# Substitutions in a nanobody directed at a RelE/ParE family toxin

The target is a type II toxin-antitoxin system RelE/ParE family toxin from a Spirochaetaceae bacterium.

Target sequence: MIRIIWSTIAAQDLDDIVSWILDNHSTRQAESFVNTIDAEVQQLLQQPQSGRVIPELERQNITKYHELVLPPWRLFYTIDSDQVLIHAVIDGKRNIEDVLLRRNIR

Starting nanobody, numbered sequentially along the chain: QVQLVESGGGLVQAGGSLRLSCGASGTTFNALFTGWYRQASGKQRELVASIFSGGITYYADSVKGRFTISRDNAKNTVYLQMNSLKPEDTAVYYCKAFITLVYDSNFYWGQGTQVTVSS

Backbone model:
């Protein structure tokens, strides 16, 4: 039915965040983060449209990008037929346009 | 397509040992995260142990000192060594992993393997 796919760069984002938690916090918190993000993403199998349109892009009439907000992180995805494509997981303070521009151009 | 496969479950007497294995069929088991979870009848699924790509491990309090999670990269397998088993350890044990692939990374679950510890 619906598939979830993490892009290579989004998988690297996940690895970077997990590594940061392991270095700065605890293994328990890293494990908790992994399971929390998986659980939130799994909800998209039922309701792929449940993440809000990214407000910064909506202002520019770009509505194909959705997000899940998992403070302090934002997870960005698009929906293509039966696939949910996860493009990024980033710190919510980062400039989203710069992140998506760098990844979409490359 | 990647599939996780658990093995090593079975019936064992209290105080005994079992080793569970989790492997991915036909491909490199390159996982950011691998965890063993268990679900006893009528209970919620709970974490037992996890291992991250750098080898760092985490254990639930109920299994510390009795269970060991390990990874053998040459065999593409993650193991759960379960010693000093108790009837309370009776459950279906599931492997979960985030497997990194060039174009299609994701979380995967295995189908589970039954562990039954008799008194």
């Amino acid at each position: 039915m619906i598939r979830i796919i993490w892009s290579t760069i989004a998988a690297q984002d996940l690895d970077d965040i997990v590594s940061w938690i392991l270095d700065n916090h605890s293994t328990r918190q890293a494990e908790s983060f992994v399971n929390t993000i998986d659980a939130e993403v799994q909800q998209l199998l039922q309701q792929p449209q449940s993440g809000r349109v990214i407000p910064e892009l909506e202002r520019q009439n770009i509505t194909k990008y959705h997000e899940l907000v998992l403070p302090p992180w934002r997870l960005f995805y698009t929906i293509d037929s039966d696939q949910v494509l996860i493009h990024a997981v980033i710190d919510g303070k980062r400039n989203i346009e710069d992140v998506l521009l760098r990844r979409n151009i490359r | 397509q990647v599939q996780l496969v658990e093995s090593g479950g079975g019936l064992v007497q209290a105080g005994g040992s079992l080793r569970l294995s989790c492997g991915a069929s036909g491909t490199t088991f390159n996982a950011l995260f691998t965890g063993w979870y268990r679900q006893a009848s009528g209970k919620q699924r709970e974490l037992v142990a996890s291992i991250f790509s750098g080898g760092i491990t985490y254990y639930a309090d109920s299994v510390k000192g009795r269970f060991t999670i390990s990874r053998d990269n040459a065999k593409n397998t993650v193991y759960l060594q379960m010693n000093s088993l108790k009837p309370e350890d009776t459950a279906v044990y599931y492997c979960k992993a985030f497997i990194t692939l060039v174009y299609d990374s994701n979380f995967y679950w295995g189908q589970g393997t039954q562990v039954t510890v008799s008194s």

All structures and binding effects are predictions from modelled interfaces, not measurements.

## Y103E

The CDR3 substitution Y103E is predicted to make the binder far less sticky toward the target. Tyr103 only grazes the target's Ile5, Trp6 and Thr8, and glutamate still brushes the latter two. So small a change in contacts does not explain the loss, and Tyr103 stays.

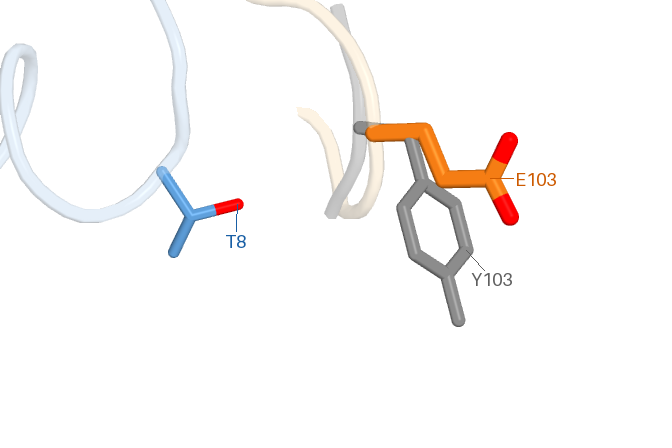
Y103E near target Thr8, with the old side chain gray, the new one orange and the target's residues blue. In every panel, a dashed line is a polar contact in that particular model; a bond that most other predictions lack is treated as absent in the text.

## I56Y, D104W and F107K

This variant is expected to bind much more loosely than the starting design and cannot be placed reliably. It replaces CDR2 Ile56, which rests on target Leu22 and Thr27; CDR3 Asp104, which pairs with target Arg3; and CDR3 Phe107, which covers target Leu14, Val34 and Asp38. Lysine may suit that partly nonpolar patch poorly, but its effect is not isolated.

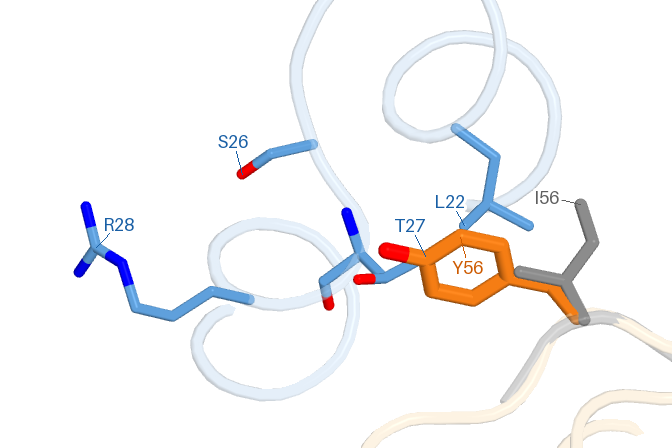
I56Y laid onto the earlier pose, beside target Leu22, Ser26, Thr27 and Arg28.

## T57I, Y58V and F98E

With T57I, Y58V and F98E, predicted association is far weaker, and the pose is uncertain. In CDR2, Thr57 only skims target Thr27, whereas Tyr58 lies along Thr27, Arg28 and Glu31. CDR3 Phe98 meets target Trp6, Ala11 and Leu14, where burying a glutamate would plausibly be costly.

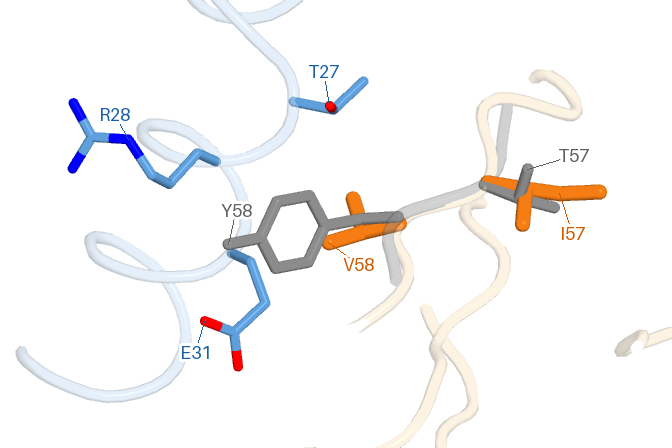
Y58V and T57I laid onto the earlier pose, with target Thr27, Arg28 and Glu31.

## L32E, F52D and L101N

The complex bearing these substitutions is likely much looser, and no dependable pose emerges. CDR1 Leu32 sits against target Leu14 and Asp15, and CDR2 Phe52 against Val18, Leu22, Ala30 and Glu31. Acids would meet both hydrophobic groups and like charges there, which may explain the result. CDR3 Leu101 has only marginal contact with target Thr8.

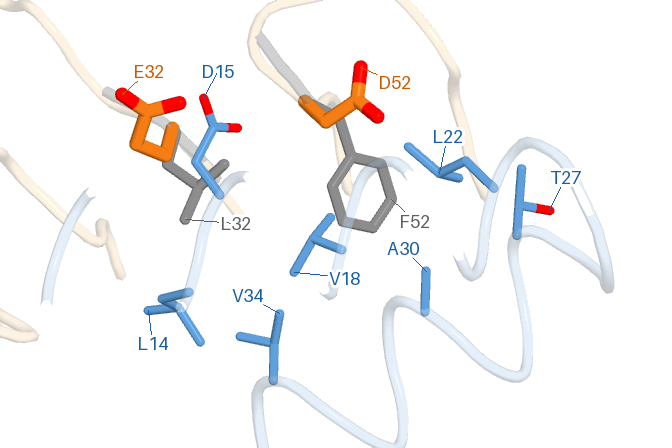
F52D and L32E laid onto the earlier pose, with target Leu14, Asp15, Val18 and Leu22.

## L32Y, S53N and F98Y

Together, L32Y, S53N and F98Y render the binder far less sticky in the prediction, with no trustworthy placement. The binder's Leu32 and Phe98 both adjoin target Leu14, where tyrosines may add too much bulk or polarity. CDR2 Ser53 scarcely reaches target Asp15. The starting design remains the best design so far.

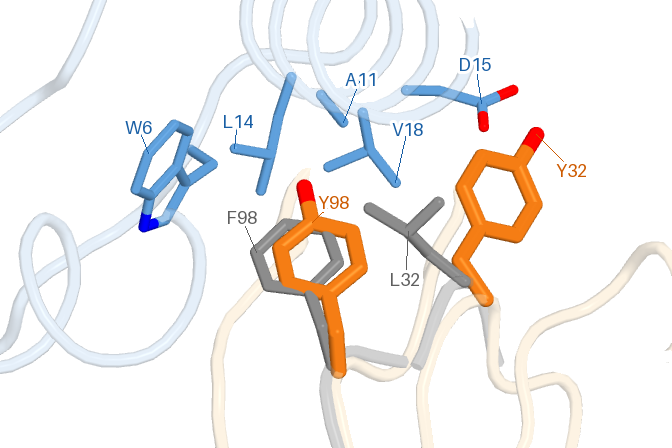
F98Y and L32Y laid onto the earlier pose, with target Trp6, Ala11, Leu14 and Asp15.

## Y58D

The Y58D variant is predicted to bind more tightly. Aspartate keeps the tyrosine's contacts with target Thr27, Arg28 and Glu31 and adds a salt bridge to Arg28, which seems to outweigh the nearby negative charge of Glu31. The binder's Tyr59 backbone also gains a hydrogen bond to Arg28, while its Ser50 meets Glu31 as Phe33 and Tyr37 let go of it. This becomes the best design so far.

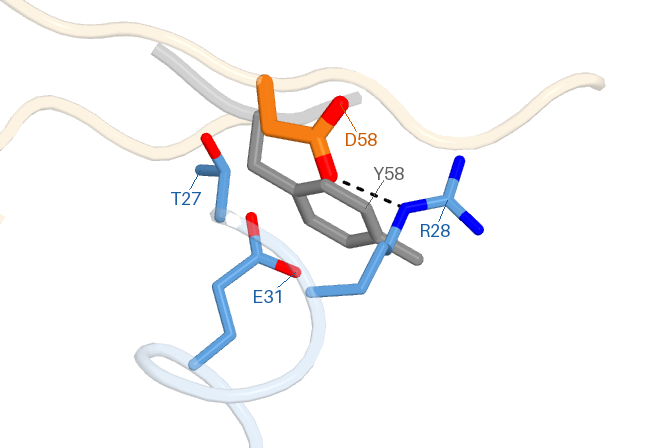
Y58D with target Thr27, Arg28 and Glu31.

## F107H

The F107H variant is expected to associate far less readily than the best design so far. Histidine hydrogen-bonds to target Asp38 and reaches Gln42, but abandons Leu14 and Val34. Framework Tyr37 also loses its bond to target Asn35. The new polar contact apparently cannot replace the phenyl ring's hydrophobic fit.

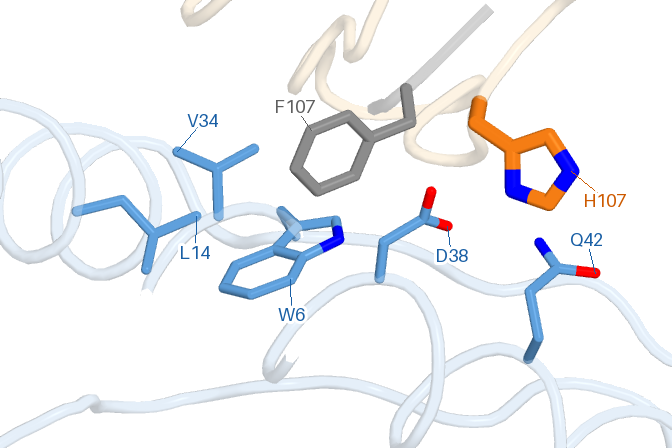
F107H with target Leu14, Val34, Asp38 and Gln42.

## D58N, Y103F and F107R

This variant likely forms a much looser complex, and its pose is unresolved. D58N removes the charge that pairs with target Arg28, while F107R introduces one where phenylalanine meets target Leu14 and Val34. Y103F alters a residue that only grazes target Ile5. Their contributions cannot be separated.

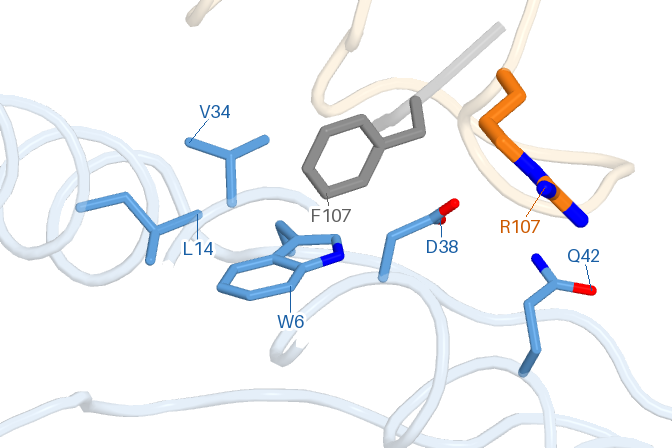
F107R with target Trp6, Leu14, Val34, Asp38 and Gln42.

## L32H, K96H and F98M

These substitutions make the binder less sticky in the model. His32 hydrogen-bonds to target Asp15 and Ser19 but leaves Leu14. In CDR3, Lys96 forms a salt bridge with target Asp38 and a hydrogen bond with Asn35, whereas His96 only hydrogen-bonds to Asp38. Met98 keeps target Leu14 and trades Trp6 and Ala11 for Val18, and the binder's Asp104 parts from target Arg3. The new bonds seem insufficient compensation.

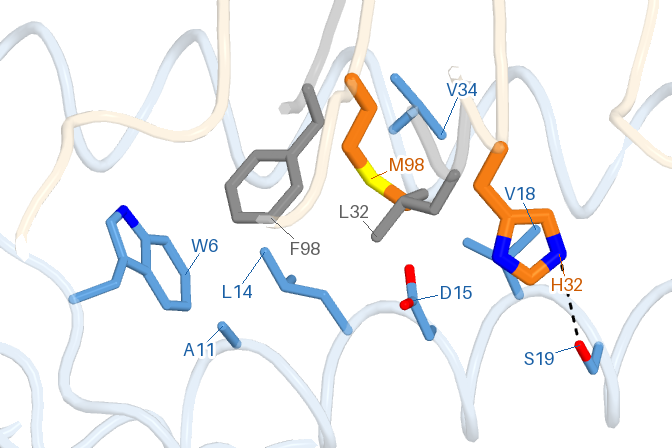
L32H and F98M with target Trp6, Leu14, Asp15, Val18 and Ser19.

## I56V, T100F and F107W

Looser binding is predicted for this variant. The shorter Val56 keeps target Thr27 but loses Leu22, and Trp107 keeps target Val34 and Asp38 but loses Leu14. CDR3 Phe100 settles against target Ala11 and Asp15, where threonine only brushed Ala11. That gain may not offset the lost leucine contacts and the broken bond between the binder's Lys96 and target Asn35.

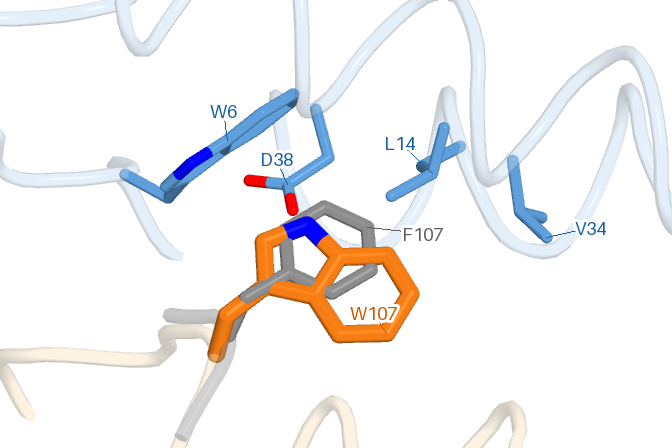
F107W with target Trp6, Leu14, Val34 and Asp38.

## F33G, Y59W and S105G

Computed association falls sharply with F33G, Y59W and S105G, and the binder has no reliable position. F33G deletes a CDR1 ring that rests on target Val34. The binder's Tyr59 and Ser105 bond through their backbones to target Arg28 and Trp6, respectively. Such bonds could survive substitution, though the glycines may loosen the loops.

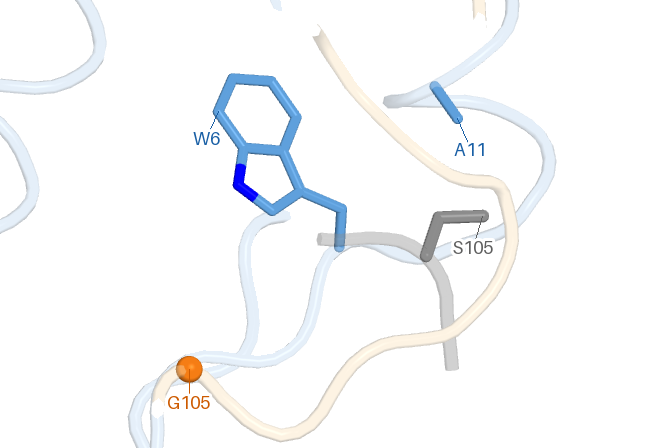
S105G laid onto the earlier pose, near target Trp6 and Ala11.

## F29L

The complex bearing F29L is likely about as tight as that of the best design so far. Neither side chain at this CDR1 position touches the target consistently, which fits a neutral result. The substitution is not carried forward.

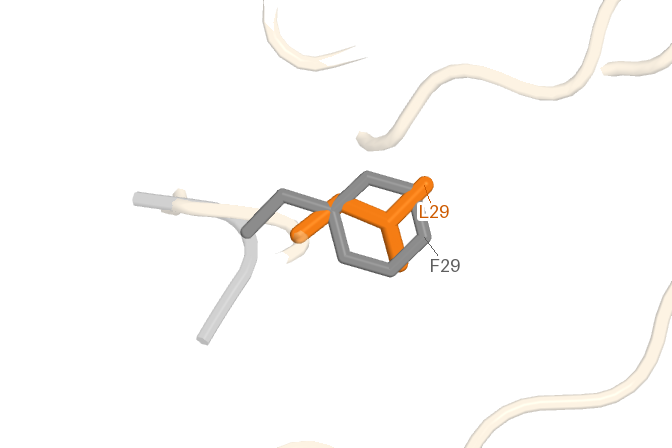
F29L, with no target residue close enough to be drawn.

## I56T, N106G and F107Y

This combination is predicted to leave the binder less sticky, and the pose shifts. Thr56 retains target Leu22 but not Thr27. CDR3 Gly106 lacks the hydrogen bond that asparagine makes to the backbone of target Ile4. Tyr107 bonds to target Asn35 and, through backbone, to Asp38, but leaves Leu14. The rearrangement makes any single cause hard to identify.

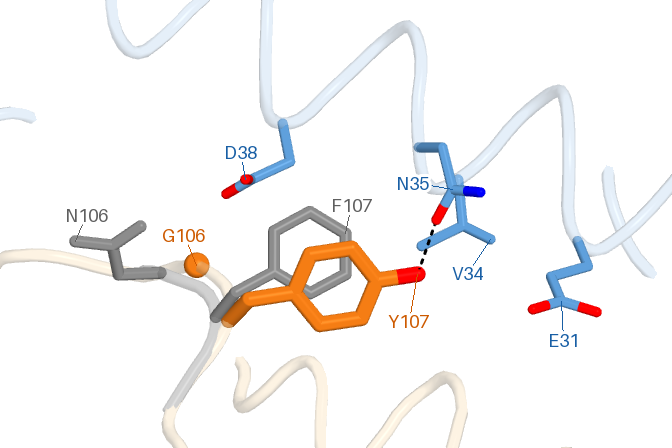
F107Y and N106G with target Glu31, Val34, Asn35 and Asp38, the old binder laid onto the new pose.

## L32Y, F98Y and D104N

This variant is expected to bind far more loosely and yields no credible pose. D104N removes the charge that pairs with target Arg3, and the tyrosines again replace nonpolar residues beside target Leu14. A second large loss with L32Y and F98Y casts suspicion on that pair without singling out either.

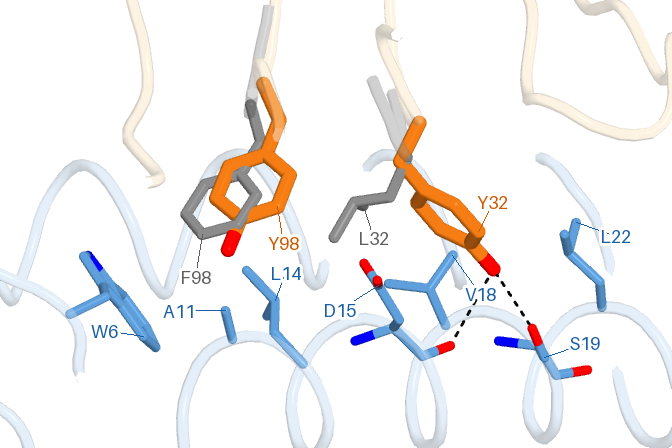
L32Y and F98Y with target Trp6, Ala11, Leu14, Asp15 and Val18.

## S50A, F98M and N106I

With these substitutions, the modelled binder associates less readily. CDR2 Ala50 still touches target Glu31 but cannot hydrogen-bond to it as serine does. Met98 shifts to target Leu14 and Val34, while Ile106 takes over Trp6, Ala11 and Leu14. The bond from the binder's Asn106 to target Ile4 disappears, as does that from Ser105 to target Trp6, suggesting a costly loss of grip on the target's strand.

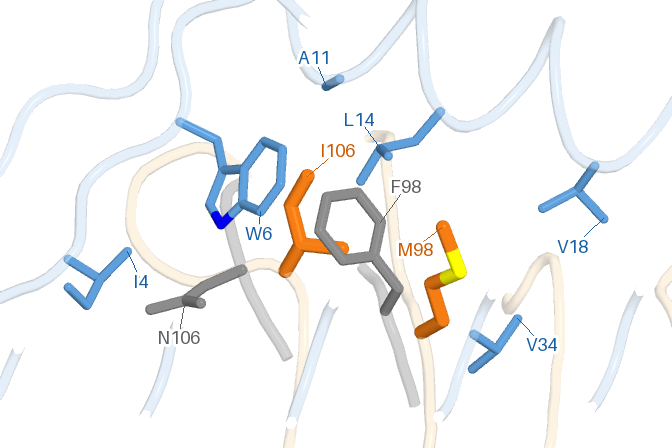
F98M and N106I with target Ile4, Trp6, Ala11, Leu14 and Val34.

## T57R, Y59S and S105D

The resulting complex is likely far looser. Arg57, like threonine, only skims target Thr27. Ser59 loses the backbone bond to target Arg28, and the binder's Asp58 loses its salt bridge there. Asp105 gives up the backbone pairing with target Trp6 and merely brushes Ile4. Weakening both ends of the interface plausibly accounts for the large loss.

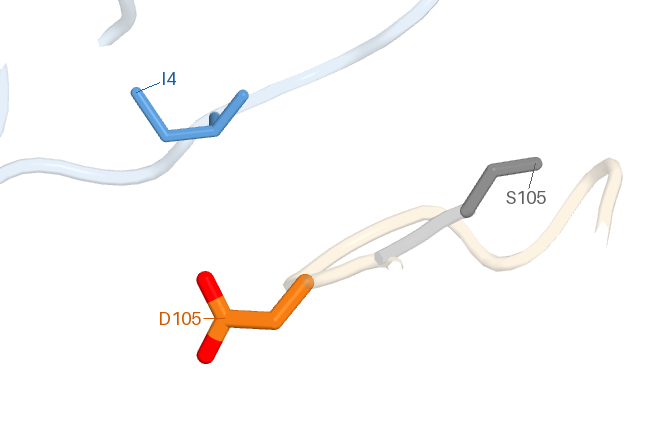
S105D near target Ile4, the old binder laid onto the new pose.

## S50F, F52W and S105R

These substitutions leave predicted stickiness about unchanged. Phe50 touches target Glu31 without serine's hydrogen bond, and Trp52 exchanges target Thr27 for Val34 while keeping Val18, Leu22, Ala30 and Glu31. Arg105 preserves the backbone pairing with target Trp6 and extends along Ser7 and Thr8. These gains may balance losses that include the bridge from the binder's Asp58 to target Arg28. The Y58D variant remains the best design so far.

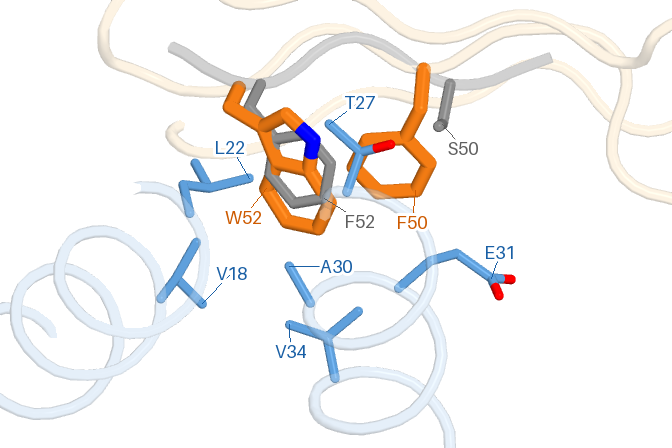
F52W and S50F with target Val18, Leu22, Ala30, Glu31 and Val34.

## G54R, F98M and D104G

This variant is predicted to bind more tightly. In CDR2, where Gly54 makes no lasting contact, arginine forms a salt bridge with target Asp23. Met98 retains only target Trp6, and Gly104 gives up the bridge to target Arg3. The binder's Ser53 gains a hydrogen bond to target Asp15, and its Tyr103 settles onto Ile5. The new bridge is a plausible contributor, but no substitution is isolated. All three join Y58D in the best design so far.

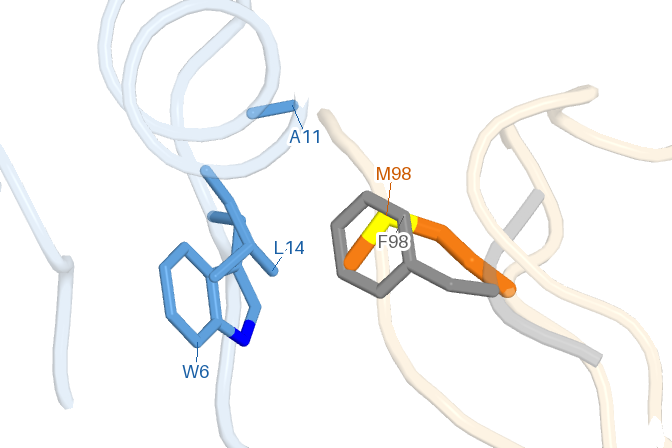
F98M with target Trp6, Ala11 and Leu14.

## F107Y

With F107Y alone, association is expected to be far weaker than for the best design so far. Tyrosine meets target Leu14, Val34 and Asp38 just as phenylalanine does, so the contacts do not explain the loss. The hydroxyl may be costly to bury in this pose. Phe107 stays.

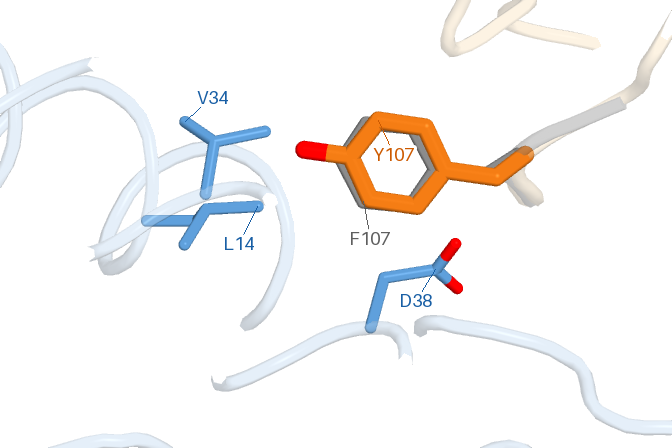
F107Y with target Leu14, Val34 and Asp38.

## The resulting design

The best design overall carries G54R, Y58D, F98M and D104G. It is predicted to bind far more tightly than the starting nanobody, through a confidently modelled interface.

Final sequence: QVQLVESGGGLVQAGGSLRLSCGASGTTFNALFTGWYRQASGKQRELVASIFSRGITDYADSVKGRFTISRDNAKNTVYLQMNSLKPEDTAVYYCKAMITLVYGSNFYWGQGTQVTVSS

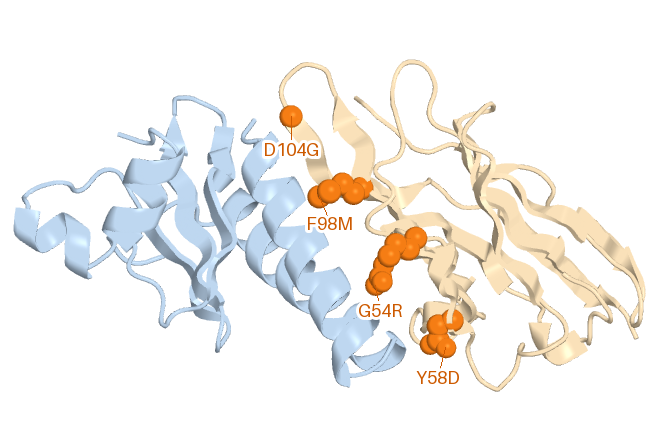
The whole final complex, with the target pale blue, the binder pale orange and the side chains that differ from the start as orange spheres.

## What this target wants from a binder

The predictions favor hydrophobic coverage of the target's helices. The binder's Phe107 covers Leu14 and Val34, and every variant replacing it fares worse, including histidine and tyrosine alone. With less direct evidence, the predictions also favor the binder's Leu32 against Leu14, Phe33 against Val34, an aromatic residue at 52 against Val18 and Leu22, and Ile56 against Leu22. Binder position 98 appears to need phenylalanine or methionine beside target Trp6.

Around this core, complementary charges are favored. The binder's Asp58, opposite target Arg28, is the only isolated improvement; Arg54 opposite Asp23 and Lys96 opposite Asp38 have support only from combined substitutions. Along the target's strand, the predictions favor keeping Tyr103, which in the final design meets Arg3 and Ile5, together with the bonds from binder positions 105 and 106 to the backbones of Trp6 and Ile4. The bridge from the binder's Asp104 to target Arg3 appears dispensable.

The predictions argue against glutamate at binder position 103, acids at 32, 52 or 98, paired tyrosines at 32 and 98, and trading the hydrophobic fit of Phe107 for extra hydrogen bonds.